Q: What surface of the target does this binder cover? The target is a bacterial DUF5615 domain-containing protein, and the binder is an 88-residue minibinder.

Target sequence: MKLLFDENLSPKLPLLLVSHFPDSTHVRDCSLKGFPDQRVWEYARINGFIIVSKDSDFYQRSLLYGQPPKFIWLRIGNCTTYHLISLILKHKQAIKRFSDNSTESVLVIT

Starting binder: DVTAVTYIDDKNVAGRVVAFKDINQIAFLDKKNNLYFKDIRTGEKKLIASSDEVSPLAYLPENLRPAGDNELLWRTKDGRFAIWRYEQ

Predicted structure:
């Protein structure tokens, strides 16, 4: 499963998570920094990424357009990158089940 | 905590969708610009306003947005704002 981390999340996340999510990337690393959410959505759809973001716009897009792409919605407050890594790893099995599920479109992590 | 959401394709959803504090409760515009409430967990669906009451610009973010936990701010056809409240 490939994660695409949105602009407001640390660009270090793909490297810090490489042992668990080796094919994941950040919008900065695929020339999407500063692009509208529509462009991020389409890139994820075409390239088989699951979007990871705090932005409710991707939930709205998921409701309107469906999957692909799938969306992991982080409904959390401000936190350190370390805390976010811990949260993602805590839920790694839920993320894997979500990735493999044929009908689920959004995973909400709180 | 984690919660997975299954999107069931409602082919009449168009324009704009907003979620309330309970993310299973949404408001949306259909292809004819009618404004609906839907609880995607229970399947409950209510007409908030027909297209003859809803602004043709309701799809713009400033014209359709949550106002409180169970309240929706929406723009009427005559350019005013109304509040709709979901009450169970």

A: It covers the target's last strand and nearby helices. The binder's first strand pairs with the target's S105 to T110 stretch, while its second lies against target Y59, L63 and L64. All structures and effects here come from computation rather than experiment.

Q: True or false: Y7→R would cost the binder some of its binding.

A: False; predicted binding rises sharply. In this binder loop, tyrosine rests on target G66, whereas arginine also contacts Y65 and hydrogen bonds to the L64 backbone. Binder I8 gains a backbone bond with target L63. A long, positive side chain probably suits the carbonyls at this helix end. The variant becomes the parent sequence.

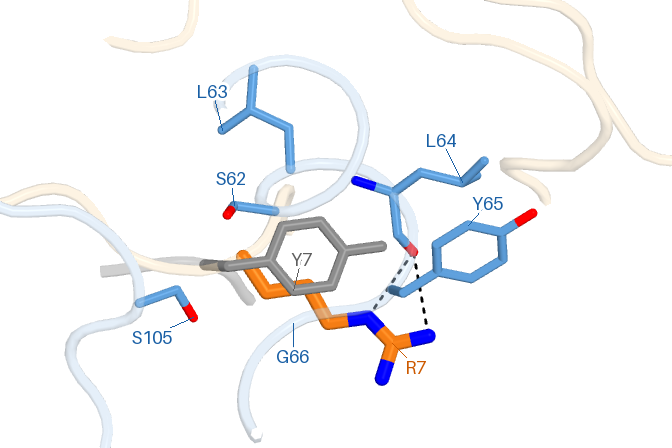
Y7→R beside target L64, Y65 and G66, with the old side chain gray, the new one orange and target residues blue. Here and below, any dashes link polar atoms that lie close in one sampled model; the description keeps to bonds found in a majority of the models.

Q: Tell me if I40→E compromises binding.

A: Yes, severely, according to the prediction. Binder loop residue I40 only grazes target Y59 and L63, yet glutamate leaves no reliable bound arrangement. A charge may be costly beside these largely nonpolar side chains.

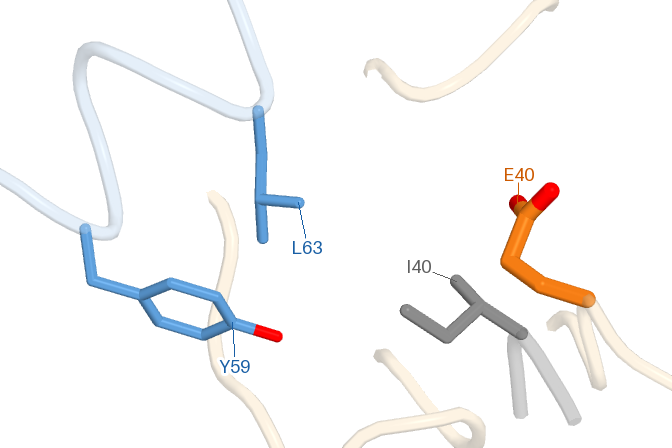
I40→E with target Y59 and L63.

Q: Say we engineer D1→S/I8→L/I23→P into the binder. Gain, loss, or no real change?

A: A predicted gain. Serine keeps the backbone pairing with target T110 and hydrogen bonds to it through its side chain. Leucine preserves the contacts with target L63. Proline retains the bond to target Y59 and contact with V108, but stops packing against Y59, W73 and R75. No single mutation can take the credit, and all three enter the parent sequence.

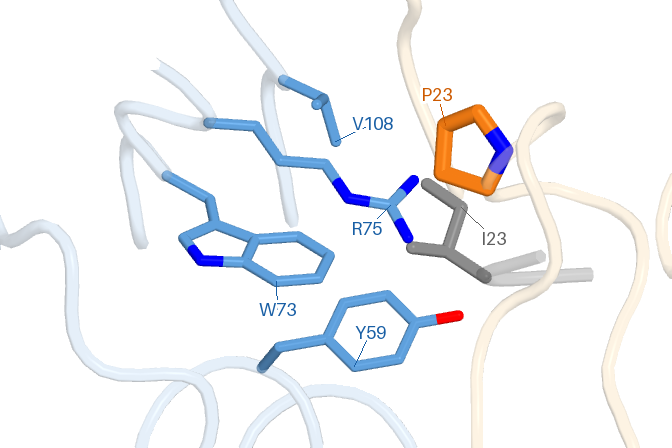
I23→P with target Y59, W73, R75 and V108.

Q: If the V2→A/L8→V/P23→A variant were made, would it lose grip on the target?

A: Yes, its modelled grip loosens greatly. The contacts with target H91, L63, Y59 and V108 all persist, so they don't explain it. Each side chain shrinks, but this step cannot separate their effects.

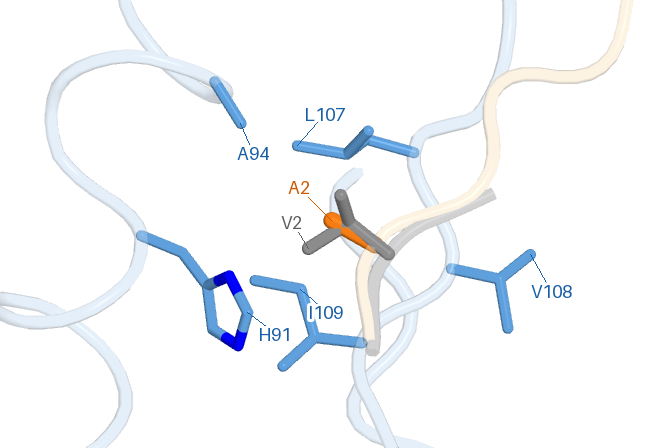
V2→A near target H91, A94 and L107.

Q: So if I introduce A4→S, does binding go down?

A: No, it is expected to hold about steady. This first-strand position still lies against target E104, and serine adds a hydrogen bond to it, perhaps merely replacing one with water. The parent sequence keeps alanine.

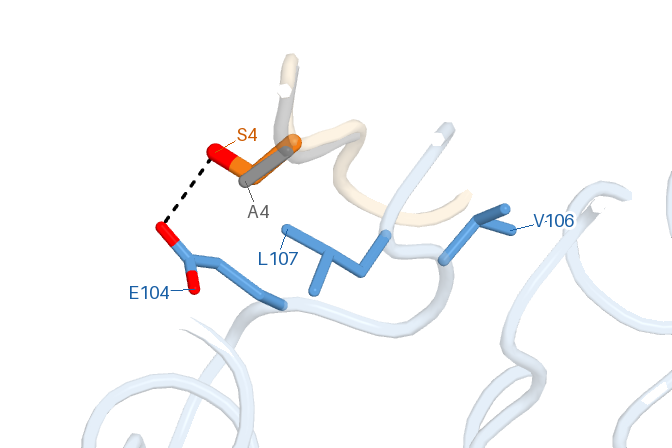
A4→S beside target E104, V106 and L107.

Q: True or false: A4→W would cost some binding.

A: True, much of the predicted binding is lost. Tryptophan reaches beyond target E104 to R97, F98, N101 and L107. More contacts need not mean a better fit: its bulk may strain the strand pairing where alanine and serine sit comfortably.

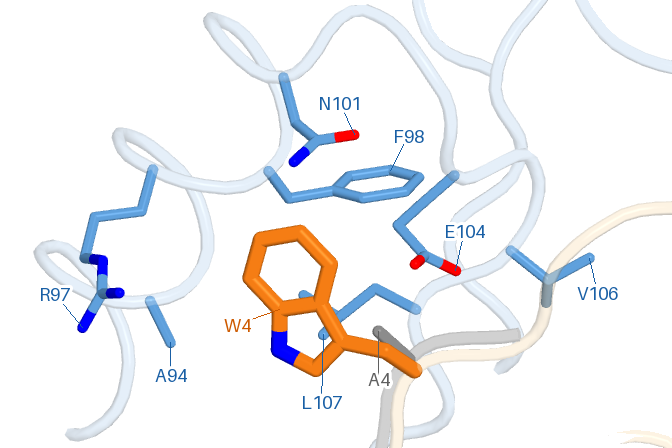
A4→W among target R97, F98, N101, E104 and L107.

Q: Tell me if L8→F compromises binding.

A: Yes, computed binding is far weaker. Phenylalanine maintains the contacts with target L63, but neighbouring binder R7 loses its packing against L63 and its bond to the target's Y65 backbone. The ring may displace the loop.

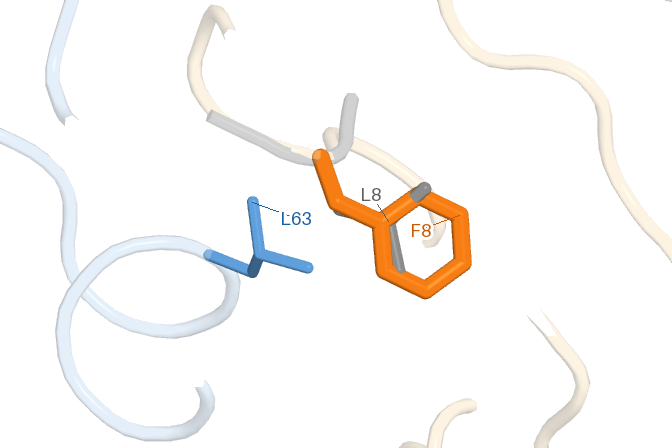
L8→F beside target L63.

Q: Say we put I40→P into the binder. Gain, loss, or no real change?

A: A predicted loss. Isoleucine leans on target L63 in this parent sequence, while proline makes no lasting contact. Proline probably lacks the reach, and may also reshape the loop.

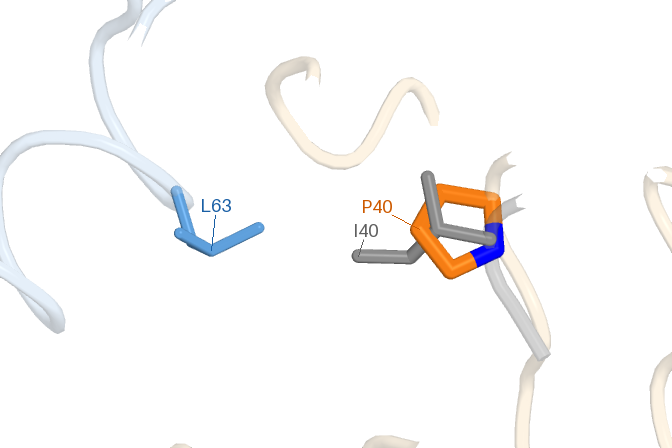
I40→P with target L63.

Q: Would an A19→V variant lose grip?

A: Yes, its grip is predicted to loosen. This second-strand position still meets target Y59 and W73, but its backbone bond to R75 disappears, as does the bond from binder R16 to target Q60. A branched side chain may hold the strand too far out.

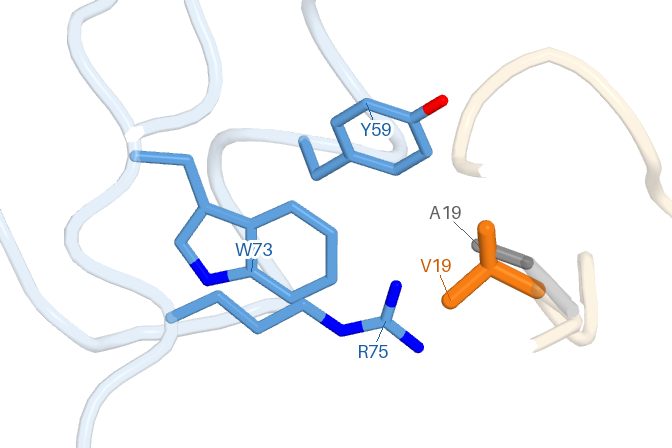
A19→V with target Y59, W73 and R75.

Q: So if I introduce R7→Y, does binding go down?

A: Yes, computed binding drops steeply. Tyrosine touches target L63 through G66 but lacks arginine's bonds to the L64 and Y65 backbone. This reversal agrees with the first step.

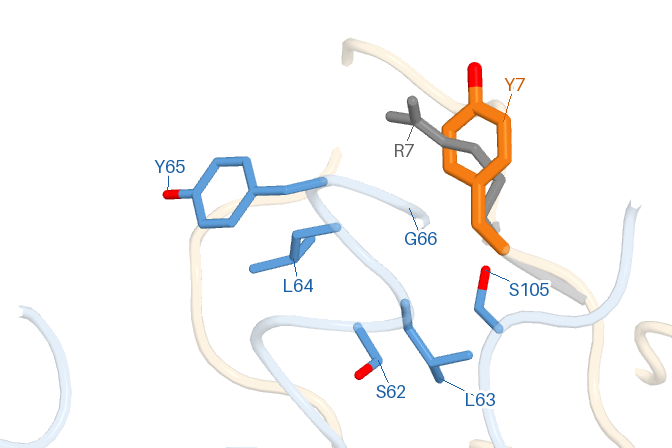
R7→Y beside target L63, L64, Y65 and G66.

Q: True or false: V13→A would cost the binder some binding.

A: False; it gains predicted binding. Valine in this loop rests against target L64, which alanine only brushes, so the contacts don't account for the improvement. The mutation joins the parent sequence.

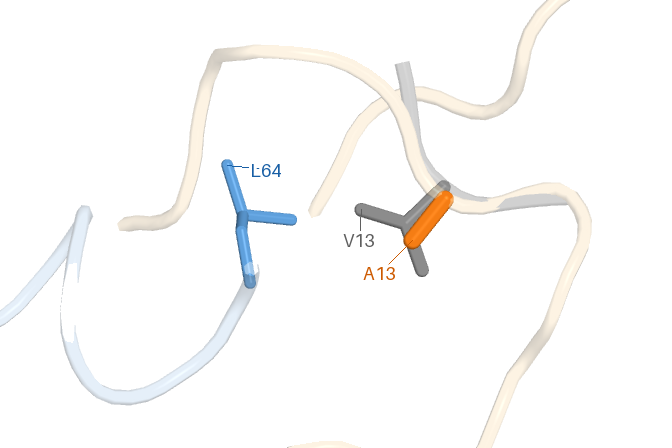
V13→A near target L64.

Q: Tell me if I26→E compromises binding.

A: Yes, modelled binding suffers badly. I26, in the binder's third strand, hardly reaches target Y59, yet the glutamate variant cannot be placed on the target with confidence. Isoleucine may support the binder's own fold.

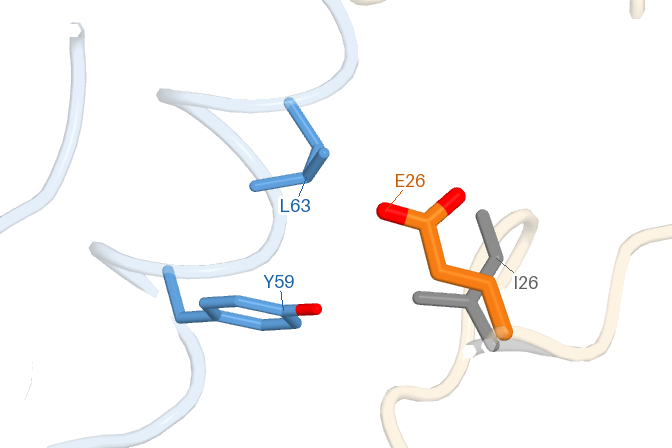
I26→E overlaid on the parent sequence's pose, with target Y59 and L63.

Q: Say we engineer in F20→W. Gain, loss, or no real change?

A: A large computed loss. The loop's backbone bond to target R75 survives, but binder V17 stops packing against target Q60, and binder A19 against target W73. The larger ring may act indirectly by shifting the second strand.

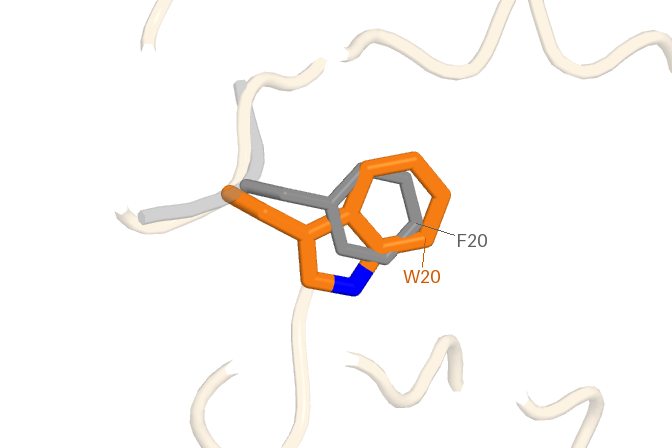
F20→W, with no target residue close enough to draw.

Q: If V2→M/A19→L/F20→L were made, would the binder lose grip?

A: Yes, its predicted grip loosens greatly. Methionine adds target L107 and I109 to valine's contacts with H91 and A94. However, binder position 19 trades target W73 for Q60, and positions 19 to 21 all lose their backbone bonds to target R75. Leucine at 19 is a plausible cause, given valine's effect there, but this step doesn't isolate it.

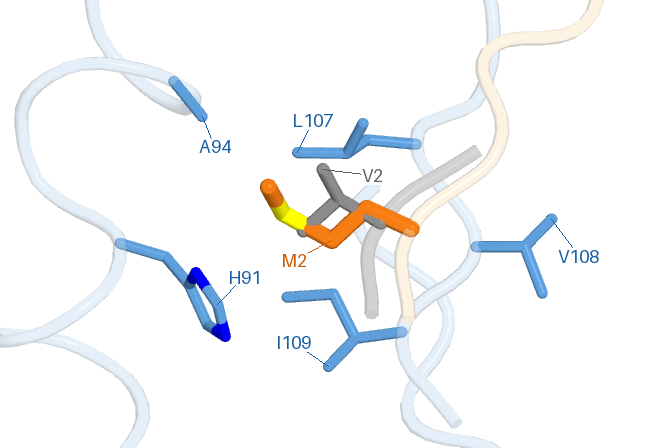
V2→M among target H91, A94, L107 and I109.

Q: So if I introduce T6→S/R7→K/V17→I, does binding go down?

A: No, predicted binding stays about level. Serine only skims target E104, where threonine packs. Lysine stays against target Y65 and G66 without arginine's hydrogen bonds, and isoleucine still covers target L63 and L64. Positive charge at binder position 7 may matter more than those bonds, though the accompanying mutations cloud that inference. The parent sequence is unchanged.

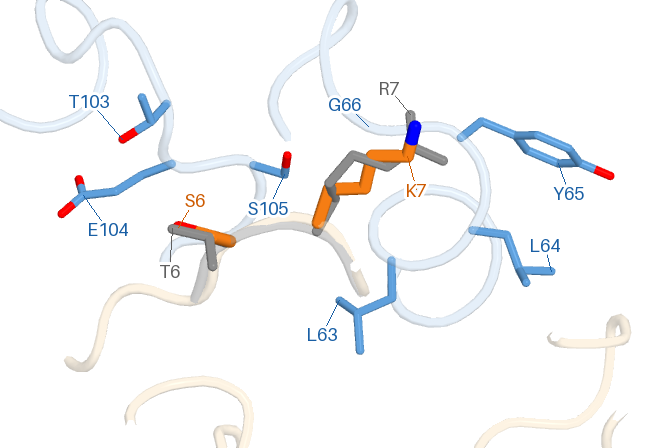
T6→S/R7→K near target Y65, G66 and E104.

Q: True or false: A19→R would cost some binding.

A: True, and the expected loss is large. Arginine still meets target Y59 and W73, but brings a positive charge close to target R75, whose bonds to the backbone of binder positions 19 to 21 vanish. Repulsion probably compounds the crowding.

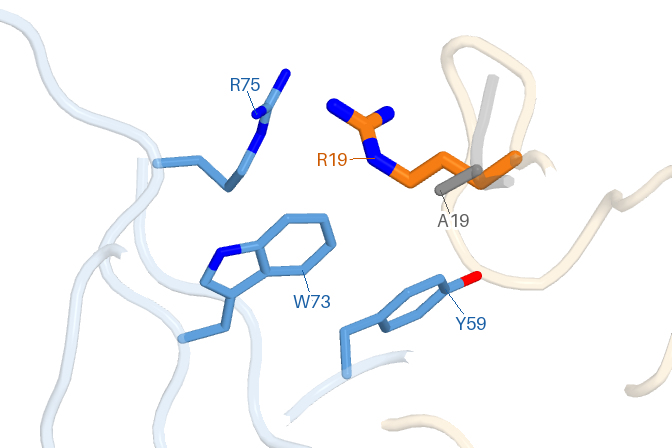
A19→R with target Y59, W73 and R75.

Q: Which design comes out best overall?

A: The one carrying D1→S/Y7→R/I8→L/V13→A/I23→P. Its predicted binding is far better than the starting binder's, and its interface is modelled with confidence.

Its sequence: SVTAVTRLDDKNAAGRVVAFKDPNQIAFLDKKNNLYFKDIRTGEKKLIASSDEVSPLAYLPENLRPAGDNELLWRTKDGRFAIWRYEQ

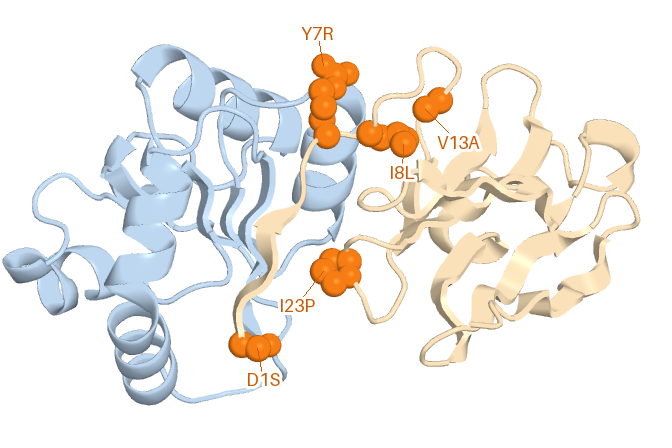
The whole complex, with the target pale blue, the binder pale orange and side chains that differ from the start as orange spheres.

Q: What does this target want from a binder?

A: The predictions favor an interface built on backbone hydrogen bonds: binder positions 1, 3 and 5 along the target's last strand, position 8 with target L63, and positions 19 to 21 with target R75.

Among binder side chains, they favor arginine at 7, or possibly lysine, and small residues at 4, 13 and 19. Aliphatic residues at 8, 17 and 40 suit the patch around target L63, with binder F20 and I26 apparently giving support. Binder S1, L8 and P23 are favored as a group.

They disfavor aromatic replacements at binder positions 4, 7 and 8, tryptophan at 20, proline at 40 and glutamate at 26 or 40. Every larger replacement for binder A19 fares worse too, so that position is best kept small and free of positive charge beside target R75.